User: Which surface of the ribosomal silencing factor RsfS from Chloroflexota does this nanobody cover?

Target: MDSNALARWIVDLVEEKQATDIVLLDIHDQTTIADYFVIATVDNERQAQAIESDLLEKLKVEQNIRPLGIEGSQERGSGWILLDYGDVIVHLFTEEARQYYKLEELWNKANVVVKVF

Starting nanobody: EVQLVESGGGLVQPGGSLRLSCAASGFLFSFRLMSWVRQAPGKGLEWIGRIKLDGDTDYNPSLESLVTISRDNSKNTLYLQMNSLRAEDTATYYCARELLNGFSTDPLEKFDVWGQGTTVTVSS

Co-folded model of the target and the binder:
Amino acid sequence: MDSNALARWIVDLVEEKQATDIVLLDIHDQTTIADYFVIATVDNERQAQAIESDLLEKLKVEQNIRPLGIEGSQERGSGWILLDYGDVIVHLFTEEARQYYKLEELWNKANVVVKVF
Amino acid sequence: EVQLVESGGGLVQPGGSLRLSCAASGFLFSFRLMSWVRQAPGKGLEWIGRIKLDGDTDYNPSLESLVTISRDNSKNTLYLQMNSLRAEDTATYYCARELLNGFSTDPLEKFDVWGQGTTVTVSS
Repeated sequence: MDSNALARWIVDLVEEKQATDIVLLDIHDQTTIADYFVIATVDNERQAQAIESDLLEKLKVEQNIRPLGIEGSQERGSGWILLDYGDVIVHLFTEEARQYYKLEELWNKANVVVKVF
Repeated sequence: EVQLVESGGGLVQPGGSLRLSCAASGFLFSFRLMSWVRQAPGKGLEWIGRIKLDGDTDYNPSLESLVTISRDNSKNTLYLQMNSLRAEDTATYYCARELLNGFSTDPLEKFDVWGQGTTVTVSS
């Protein structure tokens, strides 16, 4: 599965799990970290952890894909979970954390490939 | 393995300048708020400042005129520039990684990874 296909698959999954304000950013011209960011808003830590678990399970079982790393999942009161799939990085934010960190503003030159409200 | 390794400490004369470095590995440095903290001999920890994802900084007001924090995300490196150093700036200097959701907590209690520190001695 190439990075665009993986990113879109993740968008579909987080949308299915009722994340909101989902943005797919093409960042391959802006950094060497990844090709895409998937950024989504979740209601709370429990929803974020449920999405994290479902991503991990389905990508492993269906695609044999594992993350290089996960950050924020084990932190107390986490408002931001980051899953590093190499070419695709997934950011799950509570609304409060999304507004505080303003990650999209840092990458405002990136091409917005998908936007789901 | 998550690591922070400070370097650049040493002996410096009063009025001198020094630049400390903190090499980060094992995590996505670009997405973490980072801080410098120091501990003078026999004293408690003193927060120096933080650098945010956009490069904007917050400083301890008592140190703001003496220090500049910067980051180079392409090198996974955090920097502390110190100028006009005084004897009271003698300390062990640590870099620290903030929790992803630590923005609402006390600055000194929101760090999950610390370096081993680098020692700066300001003396004639």

Advisor: It covers a largely hydrophobic face of strands, with acidic residues along one edge, and the neighbouring loops and helices. Structures and effects on binding alike are computed, not measured. Numbering is sequential along each chain, and each mutant is compared with the parent, the best design so far.

User: Binder Phe31 sits among target Phe37, Trp80, Leu82, Ile89, His91 and Leu103, and binder Asp112 near target Glu75. Say what valine in place of Phe31 and histidine in place of Asp112 do.

Advisor: They greatly loosen the predicted interaction. No reliable pose emerges, and the two effects can't be separated.

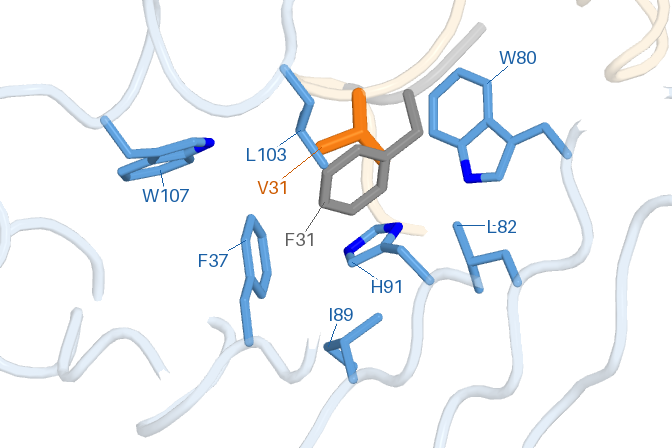
Valine (orange) in place of Phe31 (gray), with target residues including Trp80 and Leu82 in blue. In every panel, a dashed line is a polar contact in that particular model; the description keeps to bonds found in a majority of the models.

User: What's the verdict on tyrosine in place of Phe31, in that same pocket?

Advisor: Unfavourable, with weaker predicted binding. The pose is uncertain, but the greasy pocket probably accommodates a hydroxyl poorly.

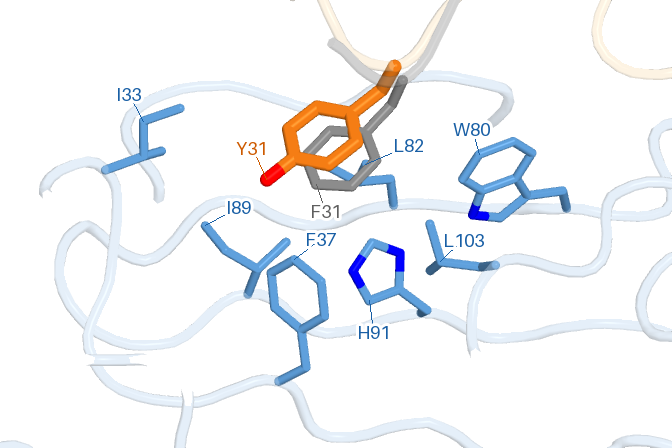
Tyrosine in place of Phe31, with target Phe37, Trp80 and Ile89.

User: How's binding affected by glutamine in place of Phe31?

Advisor: Very negatively, by prediction. There is no dependable pose, though a flexible polar amide seems a poor substitute for a buried ring.

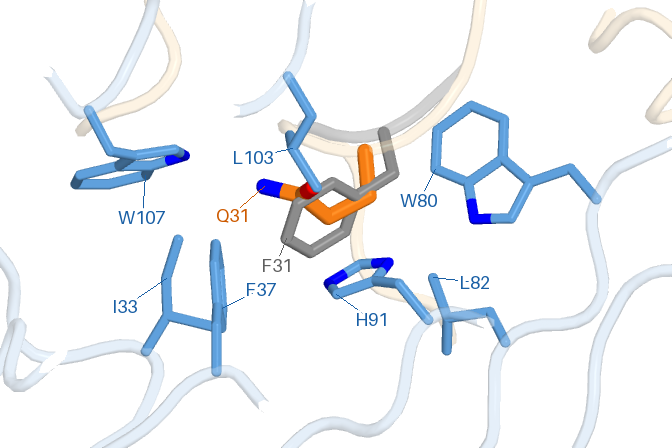
Glutamine in place of Phe31, with target Trp80, Leu82 and His91.

User: Binder Leu53 touches target Trp80 and Leu106. Is arginine in its place bad news, with isoleucine in place of Phe31 and glutamate in place of Asp112?

Advisor: Yes, predicted binding is far weaker. Lost hydrophobic packing is plausible, but the placement is too uncertain to tell.

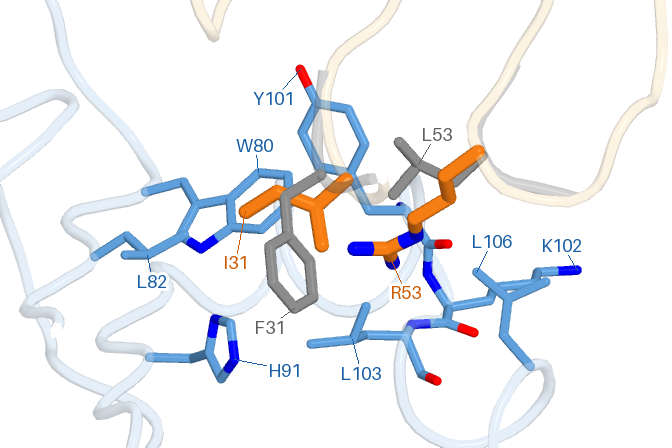
Isoleucine in place of Phe31 and arginine in place of Leu53, overlaid on the parent's pose by target Trp80 and Leu106.

User: Binder Leu100 rests on target Glu71, Gly72, Glu75 and Trp80, while binder Gly102 grazes target Tyr101. What do phenylalanine in place of Leu100 and proline in place of Gly102 do?

Advisor: They tighten the modelled interaction, and this mutant becomes the parent. The phenylalanine also reaches target Leu82, and the proline meets target Tyr100 and Tyr101. Broader packing or a stiffer loop may outweigh the backbone hydrogen bonds lost at binder position 100.

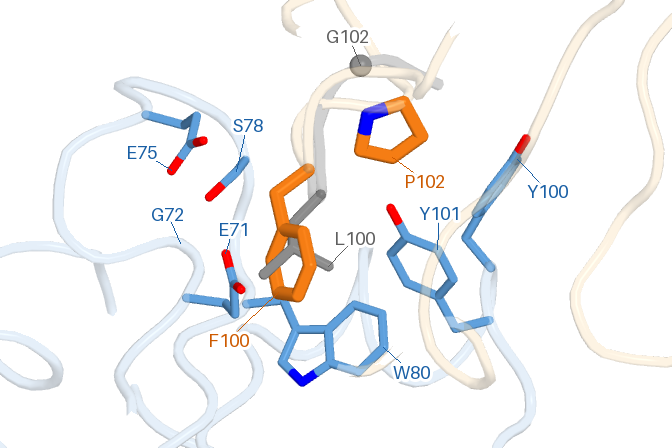
Phenylalanine in place of Leu100 and proline in place of Gly102, with target Trp80, Tyr100 and Tyr101.

User: What's the verdict on leucine in place of Phe111, which has no lasting target contact?

Advisor: Very favourable: predicted binding improves greatly, and the change is carried forward. The leucine has no lasting contact either. Elsewhere some contacts go and others appear, including a salt bridge from binder Arg32 to target Glu75, so the effect may be indirect, through loop positioning.

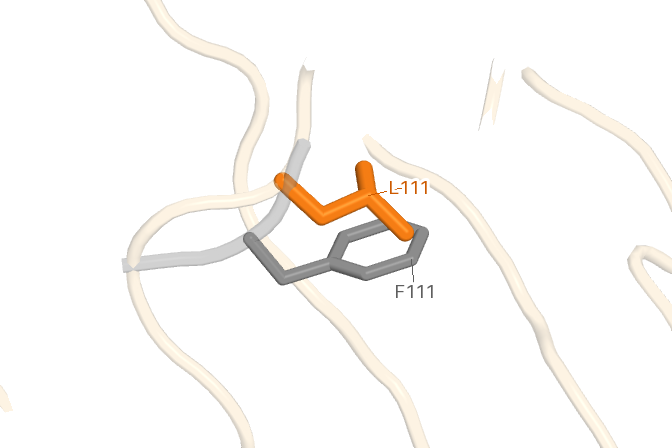
Leucine in place of Phe111, with no target residue close enough to draw.

User: Binder Ser30 grazes target Ile33, binder Phe103 leans on target Glu96, and binder Ser104 has no steady partner. How's binding affected by isoleucine in place of both serines and glycine in place of Phe103?

Advisor: Positively, in the prediction, making this the parent. Ile30 packs against target Ile33, while Gly103 and Ile104 hardly reach the target. Binder Arg50 gains a hydrogen bond to target Tyr100, and binder Arg97 a salt bridge to target Glu75. These may all help, but no single change can be credited.

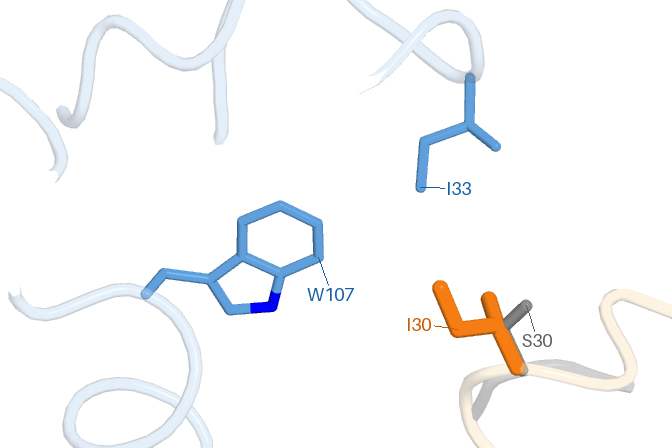
Isoleucine in place of Ser30, with target Ile33 and Trp107.

User: Binder Leu28 contacts target Glu71, Leu82 and Asp84, and binder Phe100 covers target Glu71, Gly72 and Trp80. Is it bad news to put methionine in place of Leu28, tryptophan in place of Arg50 and arginine in place of Phe100?

Advisor: Yes, computed binding weakens. Arg100 forms salt bridges with target Glu71 and Glu75, and Met28 adds packing, but Trp50 loses the hydrogen bond to target Tyr100. The gains apparently don't repay losing that bond and the phenyl ring.

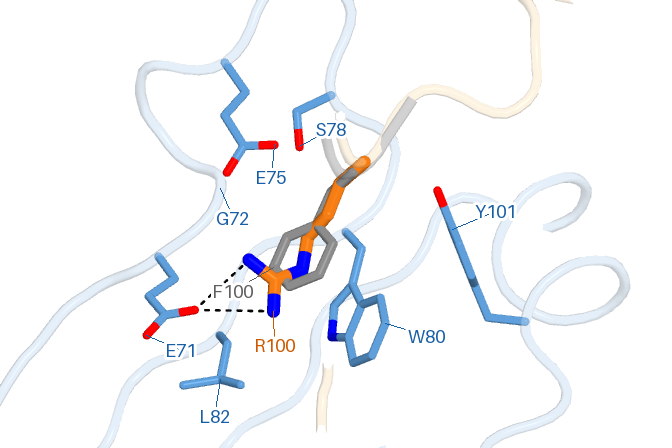
Arginine in place of Phe100, with target Glu71, Glu75 and Trp80.

User: Binder Phe27 skims target Glu71, and binder Arg32 pairs with target Glu71 and Glu75. Say what tryptophan in place of Phe27, lysine in place of Arg32 and phenylalanine in place of Leu53 do.

Advisor: They sharply loosen the predicted interaction. Trp27 still only skims, Lys32 keeps just the Glu71 bridge, and Phe53 trades target Leu106 for Tyr101 and Leu103. Binder Arg97 also leaves Glu75, so that target charge may go uncompensated.

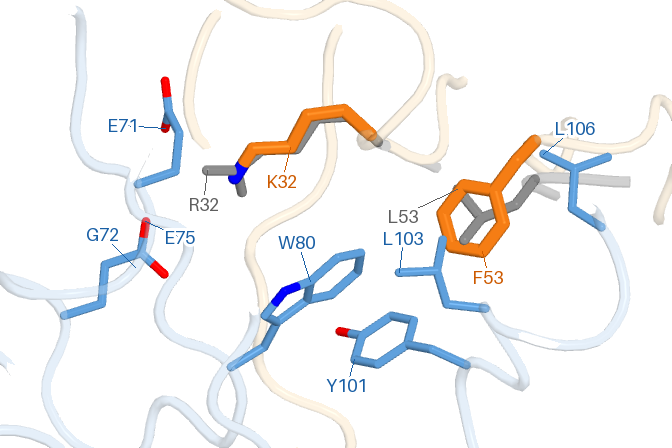
Phenylalanine in place of Leu53 and lysine in place of Arg32, with target Glu71, Glu75 and Trp80.

User: What's the verdict on glycine in place of Thr105, which lacks a steady target contact?

Advisor: Neutral. Predicted binding is about the same, and the parent stays. Glycine finds no partner either, which probably explains it.

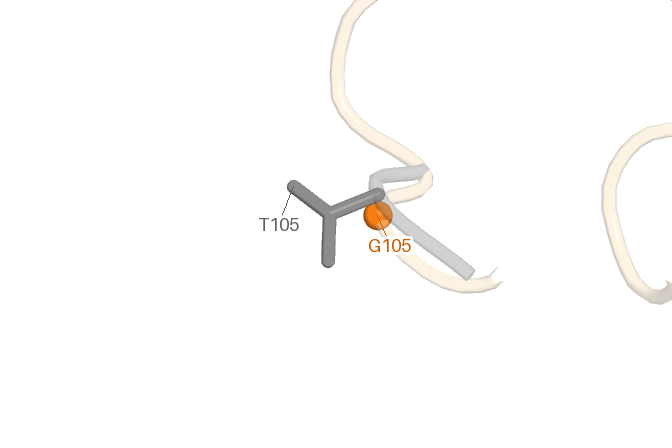
Glycine in place of Thr105, with no target residue near enough to show.

User: Back at the pocket, the bond to target Tyr100 and the ring on target Trp80, how's binding affected by isoleucine in place of Phe31, glutamate in place of Arg50 and tyrosine in place of Phe100?

Advisor: Very negatively, as modelled. Ile31 reaches only target Trp80, Leu82 and Leu103, likely underfilling the pocket, and Glu50 loses contact. The new tyrosine hydrogen-bonds to target Glu71, but binder Arg32 lets go of target Glu75.

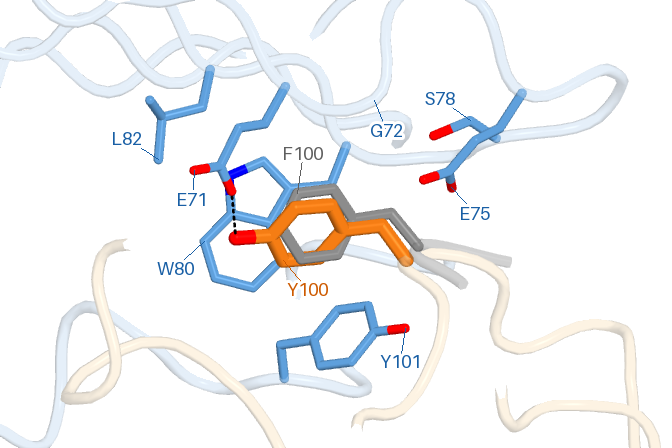
Tyrosine in place of Phe100, with target Glu71, Ser78 and Trp80.

User: Binder Leu33 touches target Tyr101, binder Arg97 pairs with target Glu75, and binder Asn101 hydrogen-bonds to the target backbone at Arg76 and Gly77. Are lysine in place of Leu33, asparagine in place of Arg97 and leucine in place of Asn101 bad news?

Advisor: Yes, binding is expected to fall steeply. Lys33 bonds to target Tyr100, but the salt bridge and Asn101's hydrogen bonds vanish, probably costing more.

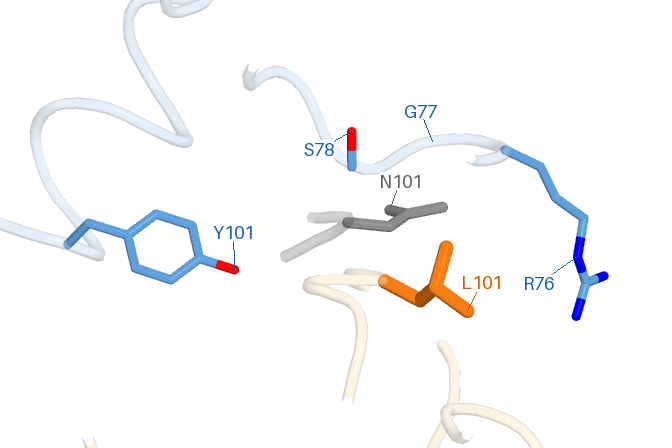
Leucine in place of Asn101, with target Arg76 and Gly77.

User: Binder Leu99 touches target Glu75 and bonds through its backbone to target Tyr101, while binder Lys110 brushes target Tyr100. What do proline in place of Leu99 and arginine in place of Lys110 do?

Advisor: Nothing notable; the predicted interaction holds and the parent stays. Pro99 keeps the packing without the hydrogen bond, and Arg110 has no steady contact, suggesting the losses are minor.

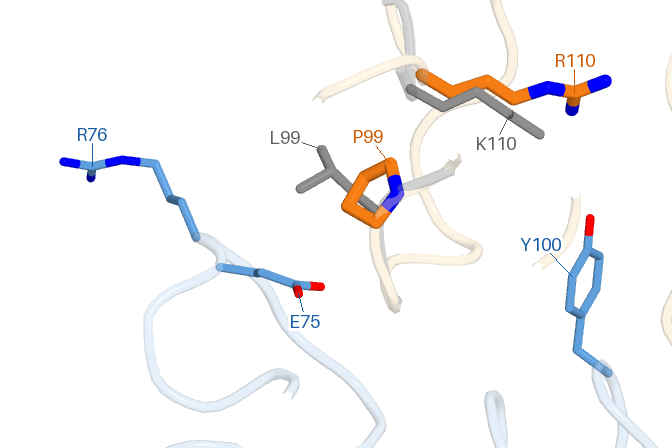
Proline in place of Leu99 and arginine in place of Lys110, with target Glu75, Arg76 and Tyr100.

User: Binder Gly103 grazes target Glu96. What's the verdict on asparagine in its place, with valine in place of Phe27 and tyrosine in place of Arg32, both by target Glu71?

Advisor: Unfavourable, with far weaker predicted binding. Val27 and Asn103 scarcely touch the target. Tyr32 hydrogen-bonds to Glu71 but cannot form salt bridges, and binder Arg97 loses its own, so lost charge pairing is a likely cause.

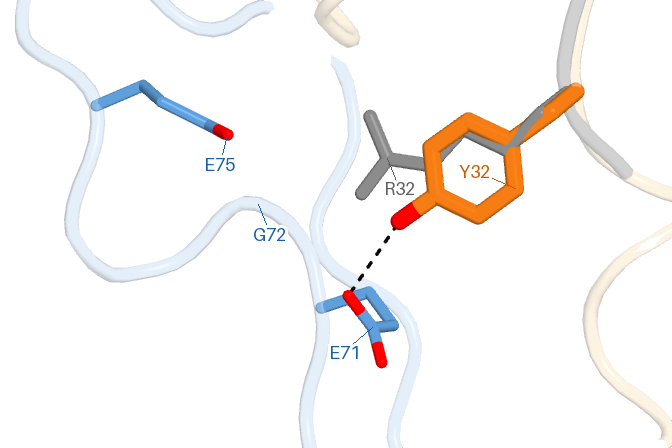
Tyrosine in place of Arg32, with target Glu71, Gly72 and Glu75.

User: How's binding affected by tyrosine in place of both Leu53, on target Trp80 and Leu106, and Gly103, near target Glu96?

Advisor: Negatively, by prediction. Tyr53 adds a hydrogen bond to target Tyr101's backbone, and Tyr103 one to Glu96. However, binder Phe100 and Pro102 lose some packing, perhaps displaced by the added bulk.

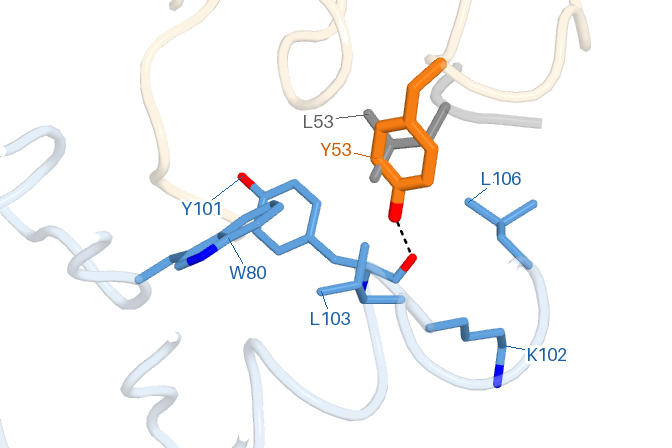
Tyrosine in place of Leu53, with target Trp80, Tyr101 and Leu106.

User: Is glycine in place of Arg50, target Tyr100's partner, bad news alongside glutamate in place of Phe100, on target Glu71 and Trp80?

Advisor: Yes, modelled binding is far weaker. Gly50 loses the hydrogen bond, and Glu100 puts a negative charge beside target Glu71, which probably repels it.

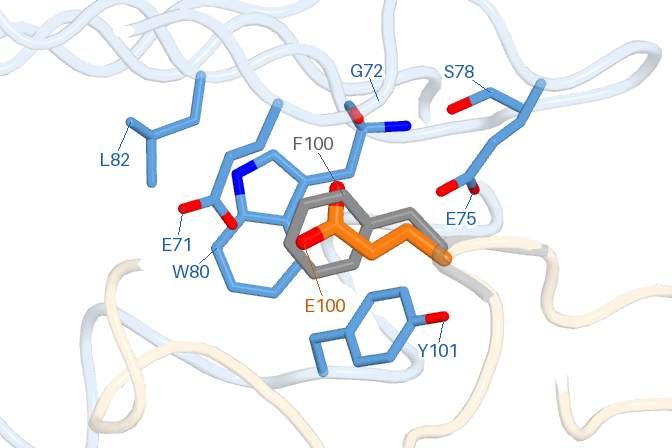
Glutamate in place of Phe100, with target Glu71, Glu75 and Trp80.

User: Binder Ile104 just brushes target Arg76. Say what tryptophan in its place does.

Advisor: Little; the computed interaction holds, and the parent stays. Tryptophan makes no lasting contact, suggesting a peripheral position, though binder Asn101 loses its bond to target Gly77.

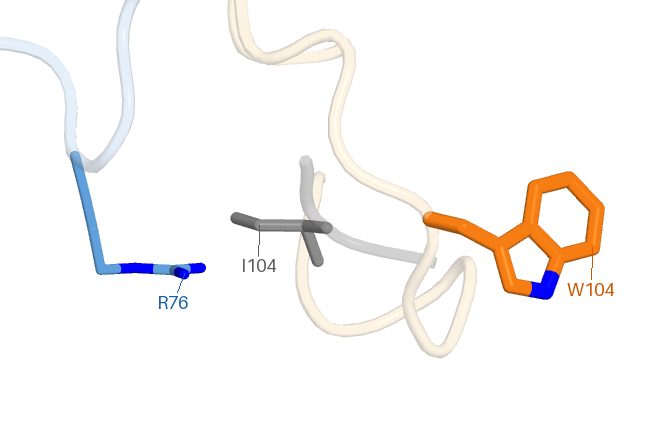
Tryptophan in place of Ile104, with target Arg76.

User: Which design comes out best?

Advisor: The one combining Ile30, Phe100, Pro102, Gly103, Ile104 and Leu111, predicted to bind far better than the start.

Its sequence: EVQLVESGGGLVQPGGSLRLSCAASGFLFIFRLMSWVRQAPGKGLEWIGRIKLDGDTDYNPSLESLVTISRDNSKNTLYLQMNSLRAEDTATYYCARELFNPGITDPLEKLDVWGQGTTVTVSS

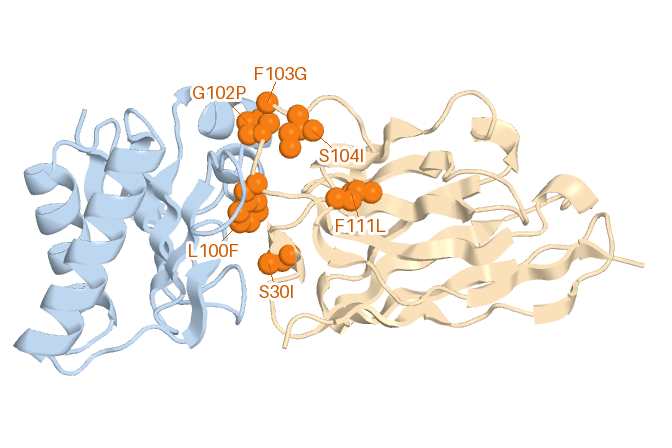
The final complex, with the target pale blue, the binder pale orange and side chains differing from the start as orange spheres.

User: What does this target want from a binder?

Advisor: The predictions favour phenylalanine at binder position 31, filling the pocket around target Trp80 and Leu82, and leucine at 111, apparently acting indirectly. Judging from combined changes, they also favour binder Arg32 and Arg97 against the acidic edge, Phe100 and Leu53 on target Trp80, and Ile30 on target Ile33. Binder Arg50 and Pro102 suit target Tyr100, and binder Asn101 suits the target's loop backbone.

They disfavour polar or smaller side chains at binder position 31, and combinations that remove those arginines, enlarge Leu53 or put a charge at position 100. Extra hydrogen bonds alone don't ensure better predicted binding.